Researcher: A loop proline, flanked by a leucine and an aspartate, marks this site on the DUF4376 domain-containing protein from Rhodobacterales.

The target sequence is: MPNIDLSQLVTAEDKATTARAAKYADLADLRWQRETGGLDLPDGLSVTTTREAQAQIASTVQNISAGLITEPVAWKLASGWADLTAAQITVIAGAVTDHVRCCFTAERNVAGQLAAQPGSLSGIDLDTIFGTAYAQAAQQWS

The starting minibinder, 68 residues long, is: QSLAFMRRYLKHLARVKRSLEEKLARLRASGSSSEEEIEKVARMAKAIEEAAERVERRKEKAERKANQ

The two are predicted to dock like this:
Amino acid sequence: MPNIDLSQLVTAEDKATTARAAKYADLADLRWQRETGGLDLPDGLSVTTTREAQAQIASTVQNISAGLITEPVAWKLASGWADLTAAQITVIAGAVTDHVRCCFTAERNVAGQLAAQPGSLSGIDLDTIFGTAYAQAAQQWS
Amino acid sequence: QSLAFMRRYLKHLARVKRSLEEKLARLRASGSSSEEEIEKVARMAKAIEEAAERVERRKEKAERKANQ
């Protein structure tokens, strides 16, 4: 008579479920890394995009609009200090907002691809698929 | 930077420029706005236009390289 450990039978199904959940968690972490990893703008500026930087950008735009601070605003870029006009900050805010949108749109797109895959996700290269989805999101919104 | 990103960035620059031009038109039409404020807004619009020209040139160079 085979000696069957019921905890081992449940464990096999739990491992498969856990492995898929781990892949979705890896996807969310990748999106977070790309979202917060900075943004190089085509005009030569490098902007920090941490959640704190995102909040500071939004707050600064609002405070300029409300007359609470005056331009130029001293701003610490990844490339060094700059004095930014309200127009420059607005352009940066738009670019950062669009970058974040592309990151979350890419995460949603890749999550849909994972959900459509039968079986194991172990062979899927998230970096490549996310990069493609990000580029597609950037094109669709333009 | 990708061509798609440069196109999106140019759209952001265009939106900001349009907003500044609209503000400039309102300031000039009001008759009560200071000359200093009008000149400041005009300078900001010009700076955005010059940034757009730089990015456009970079995009055109990338397009030529992609077509080789």
């Amino acid at each position: 008579m085979p000696n069957i450990d019921l905890s081992q039978l449940v464990t096999a199904e739990d491992k498969a479920t856990t492995a898929r959940a781990a892949k979705y968690a890896d996807l969310a972490d990748l999106r977070w890394q790309r979202e917060t990893g900075g943004l190089d703008l085509p005009d030569g500026l490098s902007v920090t995009t941490t959640r704190e930087a995102q909040a500071q950008i939004a707050s600064t735009v609002q405070n300029i609009s409300a007359g609470l601070i005056t331009e130029p605003v001293a701003w610490k870029l990844a490339s060094g200090w700059a004095d930014l006009t309200a127009a420059q900050i607005t352009v940066i805010a738009g670019a950062v907002t669009d970058h974040v949108r592309c990151c979350f749109t890419a995460e949603r797109n890749v999550a849909g691809q994972l959900a459509a895959q039968p079986g194991s996700l172990s062979g899927i290269d998230l970096d490549t698929i996310f990069g493609t989805a990000y580029a597609q999101a950037a094109q669709q919104w333009s | 930077q990708s061509l798609a990103f440069m196109r999106r960035y140019l759209k952001h620059l265009a939106r900001v420029k349009r907003s500044l031009e609209e503000k400039l038109a309102r300031l000039r039409a009001s008759g009560s706005s200071s000359e200093e404020e009008i000149e400041k807004v005009a300078r900001m619009a010009k700076a955005i236009e010059e940034a757009a020209e730089r990015v456009e040139r970079r995009k055109e160079k990338a397009e030529r390289k992609a077509n080789q």

How are its mutations judged?

Modeller: Both the structures of the complex and the effects on binding are computed, not measured. Each round is compared with the parent, the best design so far.

Researcher: What does Y to H at position 9, in the binder's first helix, do?

Modeller: The starting design has no reliable placement on the target, so Y9 has no contacts to describe. The predicted effect is negative, and tyrosine stays. The variant cannot be placed either, leaving no structural explanation.

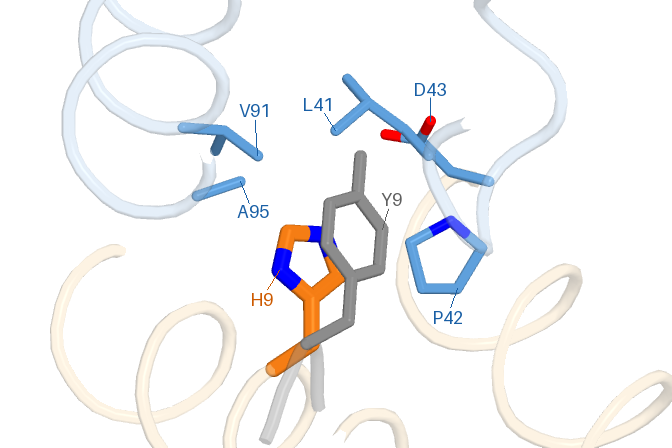
Y to H at position 9, with the old side chain gray, the new one orange, and target residues L41, P42, D43, V91 and A95 blue. Dashes in these pictures mark polar contacts in a single prediction; the discussion ignores those that don't recur across predictions.

Researcher: And Q to F at position 1, at the binder's tip?

Modeller: Q1 likewise has no assignable partners. Predicted affinity is higher, and this variant becomes the parent. F1 lies against the target's D40, L41 and P42, suggesting that a nonpolar ring helps the binder settle beside the proline.

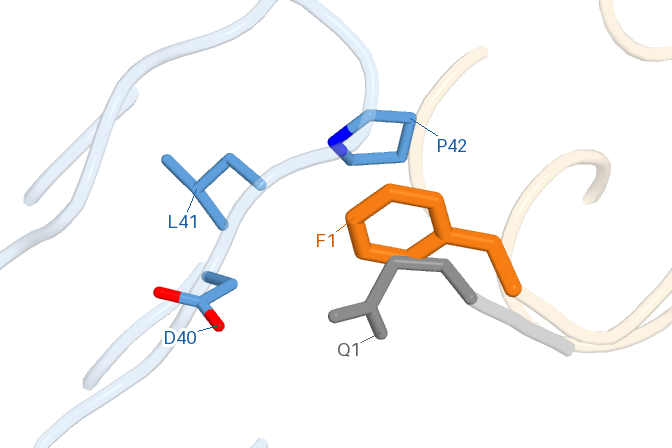
Q to F at position 1, with target residues D40, L41 and P42.

Researcher: In the second helix, what about I to M at position 48?

Modeller: I48 rests on the target's A87. The predicted effect is strongly positive, and methionine is carried forward. M48 still touches A87, but contacts shift elsewhere. The binder's A4 reaches target A138, and its F5 reaches target L39. Binder H12 trades hydrogen bonds with the target backbone at T90 and V91 for one at G94, while binder L20 leaves A87. The flexible, unbranched side chain may let the first helix seat differently.

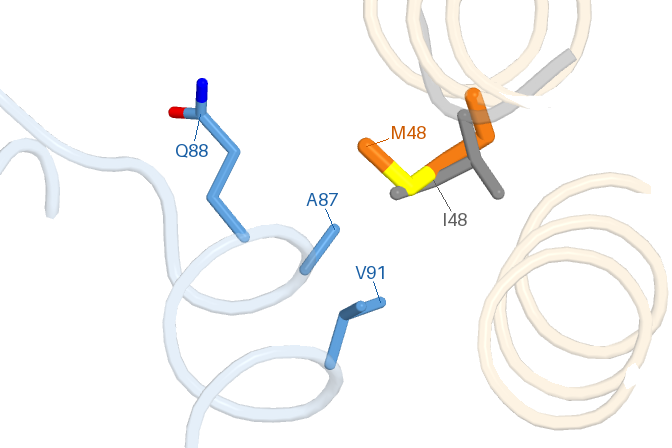
I to M at position 48, with target residues A87, Q88 and V91.

Researcher: How does V to K at position 55 fare?

Modeller: V55 touches P42 and D43 in the target loop. The mutation is predicted to be harmful, so valine remains. K55 keeps P42 and forms a salt bridge with D43, but binder Y9 loses target L41 and D43, and binder F5 loses target L39. The new charge pair apparently fails to repay the disturbed aromatic packing.

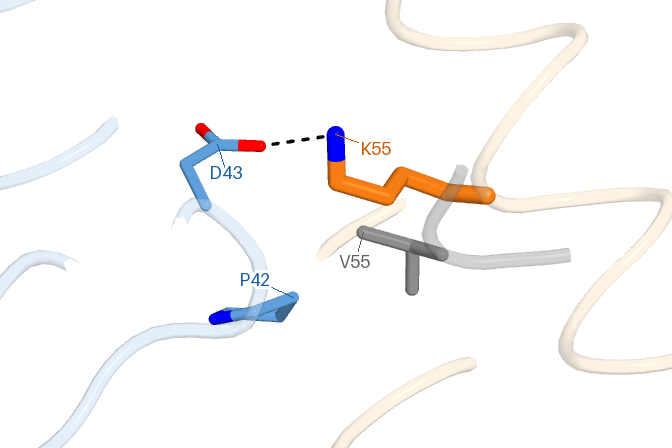
V to K at position 55, with target residues P42 and D43.

Researcher: What about S to E at position 32, between the binder's helices?

Modeller: S32 makes no lasting contact with the target. Predicted affinity is about the same, and the parent is retained. Glutamate finds no steady partner either, probably because this loop lies away from the interface.

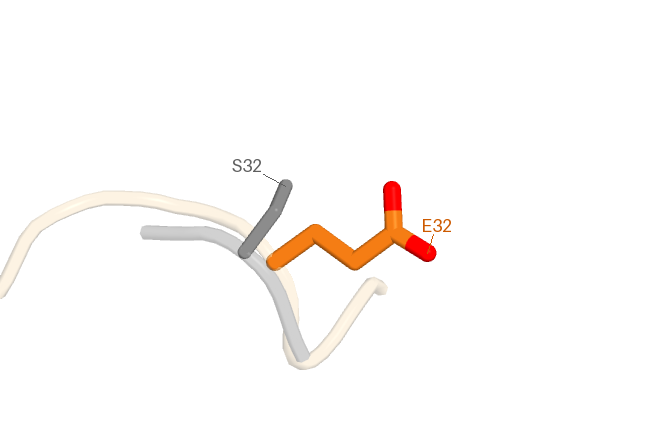
S to E at position 32, with no target residue near enough to draw.

Researcher: Back in the first helix, what happens with V to Y at position 16?

Modeller: V16 sits against A87, T90 and V91 on a target helix. Predicted affinity is far lower, and the mutation is dropped. The variant has no dependable bound arrangement. A likely reason is that a space suited to valine cannot hold a tyrosine ring.

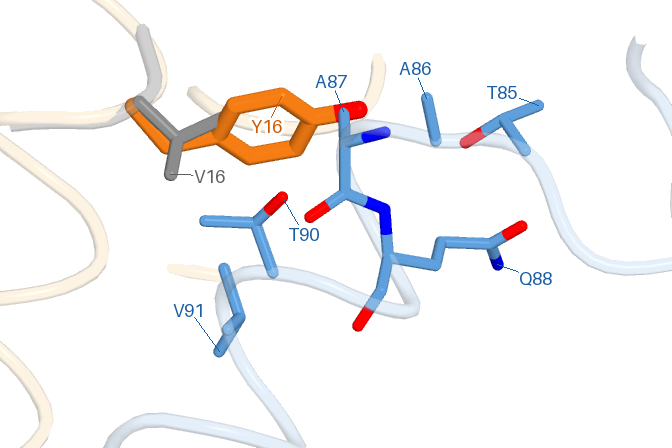
V to Y at position 16, overlaid on the parent's pose near target residues A87, T90 and V91.

Researcher: This round pairs R to I at position 8 with R to K at position 58. What follows?

Modeller: R8 forms a salt bridge with the target's D98 and touches W141 and S142. R58 lies on target P42 and hydrogen bonds to its backbone. The pair is predicted to be helpful, and both mutations enter the parent. K58 keeps the same contacts, while I8 nestles against target A95, D98 and A138. Binder A4 moves from A138 to Y134 and A135, and binder F5 gains L41, although the binder's F1 loses L41 and its V55 loses D43. Nonpolar packing at position 8 is a plausible cause, but this round cannot separate the mutations.

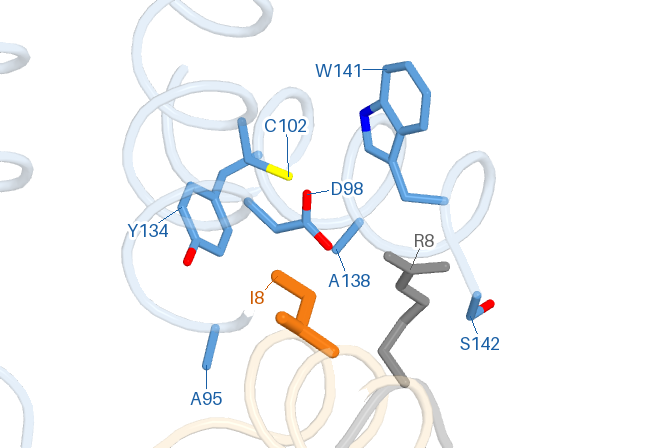
R to I at position 8, with target residues including A95, D98, A138 and W141.

Researcher: Then what does I to N at position 8 do alone?

Modeller: I8 covers the target's A95, D98 and A138. Here the predicted effect is negative, so isoleucine stays. N8 hydrogen bonds to the backbone of A138 and touches S142. Binder A4 slides from target Y134 and A135 to A138 and Q139, and binder F1 replaces F5 on target L41. The alanine-lined patch seems to prefer a hydrophobic side chain to a polar amide.

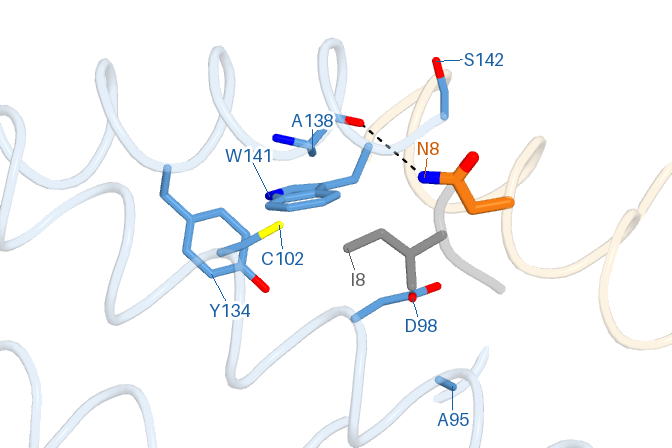
I to N at position 8, with target residues including A95, D98, A138 and S142.

Researcher: How about F to W at position 5 together with H to Y at position 12?

Modeller: F5 contacts the target's L39, L41, P42 and A95. H12 lies along V91, G94, A95 and D98, hydrogen bonding to D98 and the G94 backbone. Predicted affinity is lower, and neither is kept. W5 gains target H99 and a hydrogen bond to Y134, but leaves L41 and P42. Y12 preserves the histidine's contacts except the backbone bond. Either loss could be responsible.

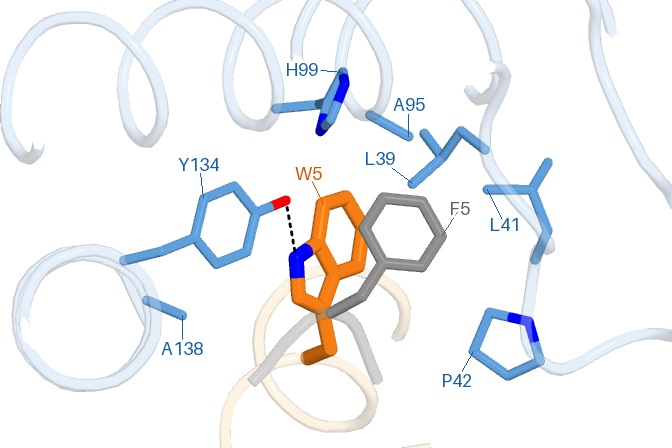
F to W at position 5, with target residues including L39, A95, H99 and Y134.

Researcher: And F to L at position 5 with K to V at position 11?

Modeller: F5 has those same partners, while K11 forms a salt bridge with target D98, bonds to the W141 backbone, and touches W141 and S142. This combination is predicted to be harmful, and the parent stands. L5 no longer reaches A95, and V11 keeps only S142. The binder's F1 also loses D40 and P42, and its Y9 loses A95. Both thinner packing and the missing lysine interactions may contribute.

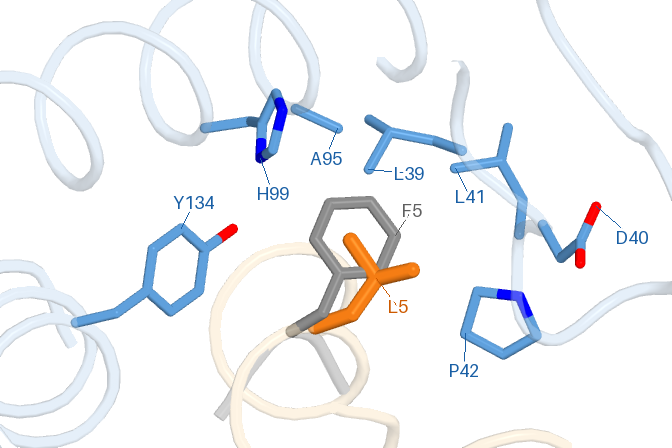
F to L at position 5, with target residues including L39, L41, P42 and A95.

Researcher: What comes of F to M at position 5 plus L to F at position 13?

Modeller: F5 spans from the target's L39, L41 and P42 to A95, and L13 leans on V91. The predicted effect is strongly negative, so both are discarded. No convincing placement emerges for the variant. Crowding at V91 or losing the ring at position 5 could explain it, but there are no contacts to decide between them.

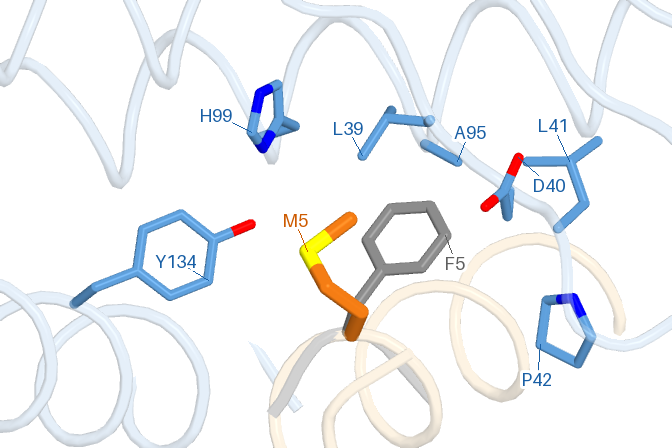
F to M at position 5, overlaid on the parent's pose near target residues L39, L41, P42 and A95.

Researcher: What does V to A at position 55 change?

Modeller: In this parent, V55 touches only the target's P42. Alanine is predicted to be harmless, though with no advantage it is not adopted. A55 still meets P42, while binder F5 gains target H99 and binder Y9 loses D43 and A95. A small nonpolar group appears sufficient here.

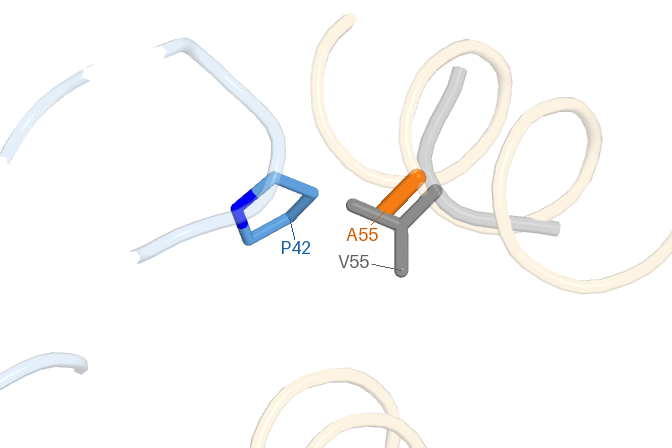
V to A at position 55, with target residue P42.

Researcher: Suppose F to I at position 5 comes with M to I at position 6?

Modeller: Both original residues touch the target's P42, with F5 also on L39, L41 and A95. The predicted effect is roughly neutral, and the parent is unchanged. I5 contacts L39 and Y134, I6 keeps P42, and the binder's Y9 and H12 lose A95. A ring at position 5 therefore seems dispensable, at least in this pairing.

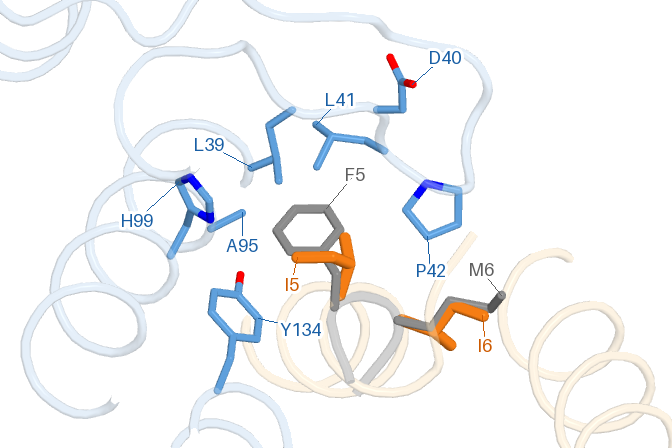
F to I at position 5 and M to I at position 6, with target residues including L39, P42 and Y134.

Researcher: What about Y to W at position 9 alongside K to R at position 58?

Modeller: Y9 fits among the target's L41, P42, D43, V91 and A95, with a hydrogen bond to D43. K58 rests on P42 and bonds to its backbone. Predicted affinity hardly moves, so neither is taken up. W9 gives up D43 and reaches I92, while R58 keeps just the backbone bond. Added hydrophobic contact may offset the lost hydrogen bond.

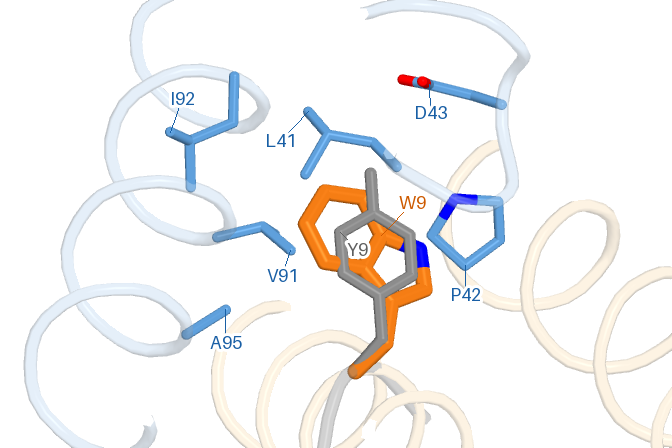
Y to W at position 9, with target residues including L41, D43, V91 and I92.

Researcher: How does M to Y at position 6 turn out?

Modeller: M6 touches only the target's P42. With tyrosine, predicted affinity is lower, so methionine stays. Y6 holds P42 and binder R7 gains S142, but the binder's A4, F5 and I8 lose target Y134, L41 and A95, respectively. The rigid ring may nudge the helix out of position.

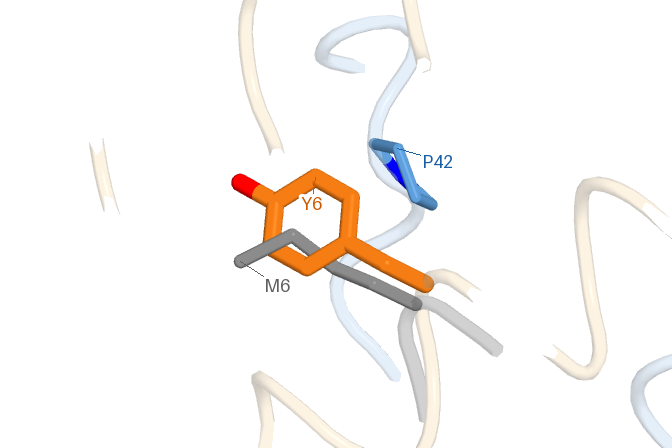
M to Y at position 6, with target residue P42.

Researcher: And M to D at position 44, in the second helix?

Modeller: M44 only grazes the target's E71. The predicted effect is positive, making this the new parent. D44 puts a negative charge near E71, which would ordinarily repel it, but binder K40 now contacts that glutamate. Aspartate might orient the lysine from one helical turn away, though the contacts do not fully explain the gain.

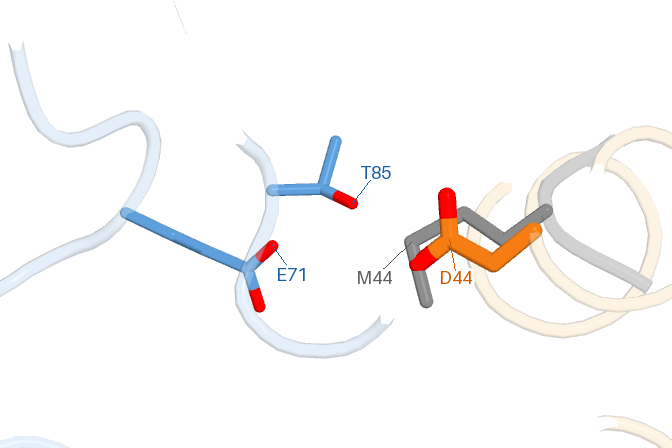
M to D at position 44, with target residues E71 and T85.

Researcher: What happens with A to W at position 4 and Y to R at position 9?

Modeller: A4 sits against the target's Y134 and A135, while Y9 links L41, P42 and D43 with V91 and A95. Together they are predicted to be very harmful, and neither is retained. The binder can no longer be placed with confidence. Tryptophan may be too bulky, or arginine may bury a charge among nonpolar groups; the round isolates neither.

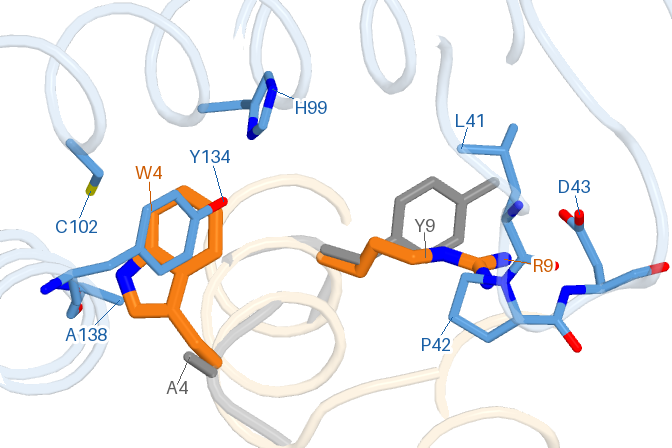
A to W at position 4 and Y to R at position 9, overlaid on the parent's pose near target residues L41, D43, Y134 and A138.

Researcher: What does R to K at position 7 do?

Modeller: R7 has no consistent partner on the target. Predicted affinity is essentially unchanged, and arginine stays. K7 merely brushes the target's Q139 and S142, as might be expected of a peripheral position keeping its charge.

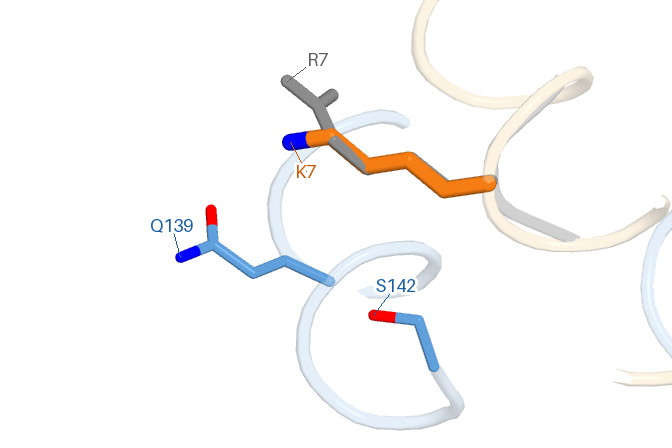
R to K at position 7, with target residues Q139 and S142.

Researcher: Which design comes out best overall?

Modeller: It carries Q to F at position 1, R to I at position 8, M to D at position 44, I to M at position 48 and R to K at position 58. Its predicted affinity is far higher than the starting design's, and its interface is modelled with confidence.

Its sequence is: FSLAFMRIYLKHLARVKRSLEEKLARLRASGSSSEEEIEKVARDAKAMEEAAERVERKKEKAERKANQ

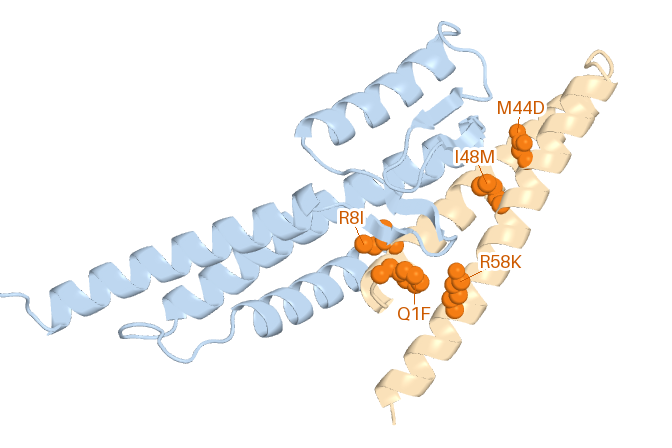
The whole final complex, with the target pale blue, the binder pale orange and side chains that differ from the start as orange spheres.

Researcher: So what does this target want from a binder?

Modeller: The predictions favor hydrophobic cover from the target's L39, L41 and P42 across to V91 and A95, supplied mostly by the binder's first helix. On the binder, that means phenylalanine at position 1, sizeable nonpolar groups at 5 and 8, and a large aromatic at 9. Compact A4 and V16 sit closely against target helices, with flexible M48 beside target A87.

Polar contacts border that core. Binder K11 and H12 engage target D98, and H12 also bonds to the G94 backbone. Binder K58 bonds to the backbone of target P42, and binder K40, with D44 nearby, forms a salt bridge with target E71.

The predictions argue against tyrosine at binder positions 6 and 16, asparagine at 8 and lysine at 55. Less certainly, since these mutations come paired with others, they disfavor added bulk at 4 and 13 and arginine at 9. They generally favor preserving the nonpolar packing over gaining a hydrogen bond or salt bridge at its expense.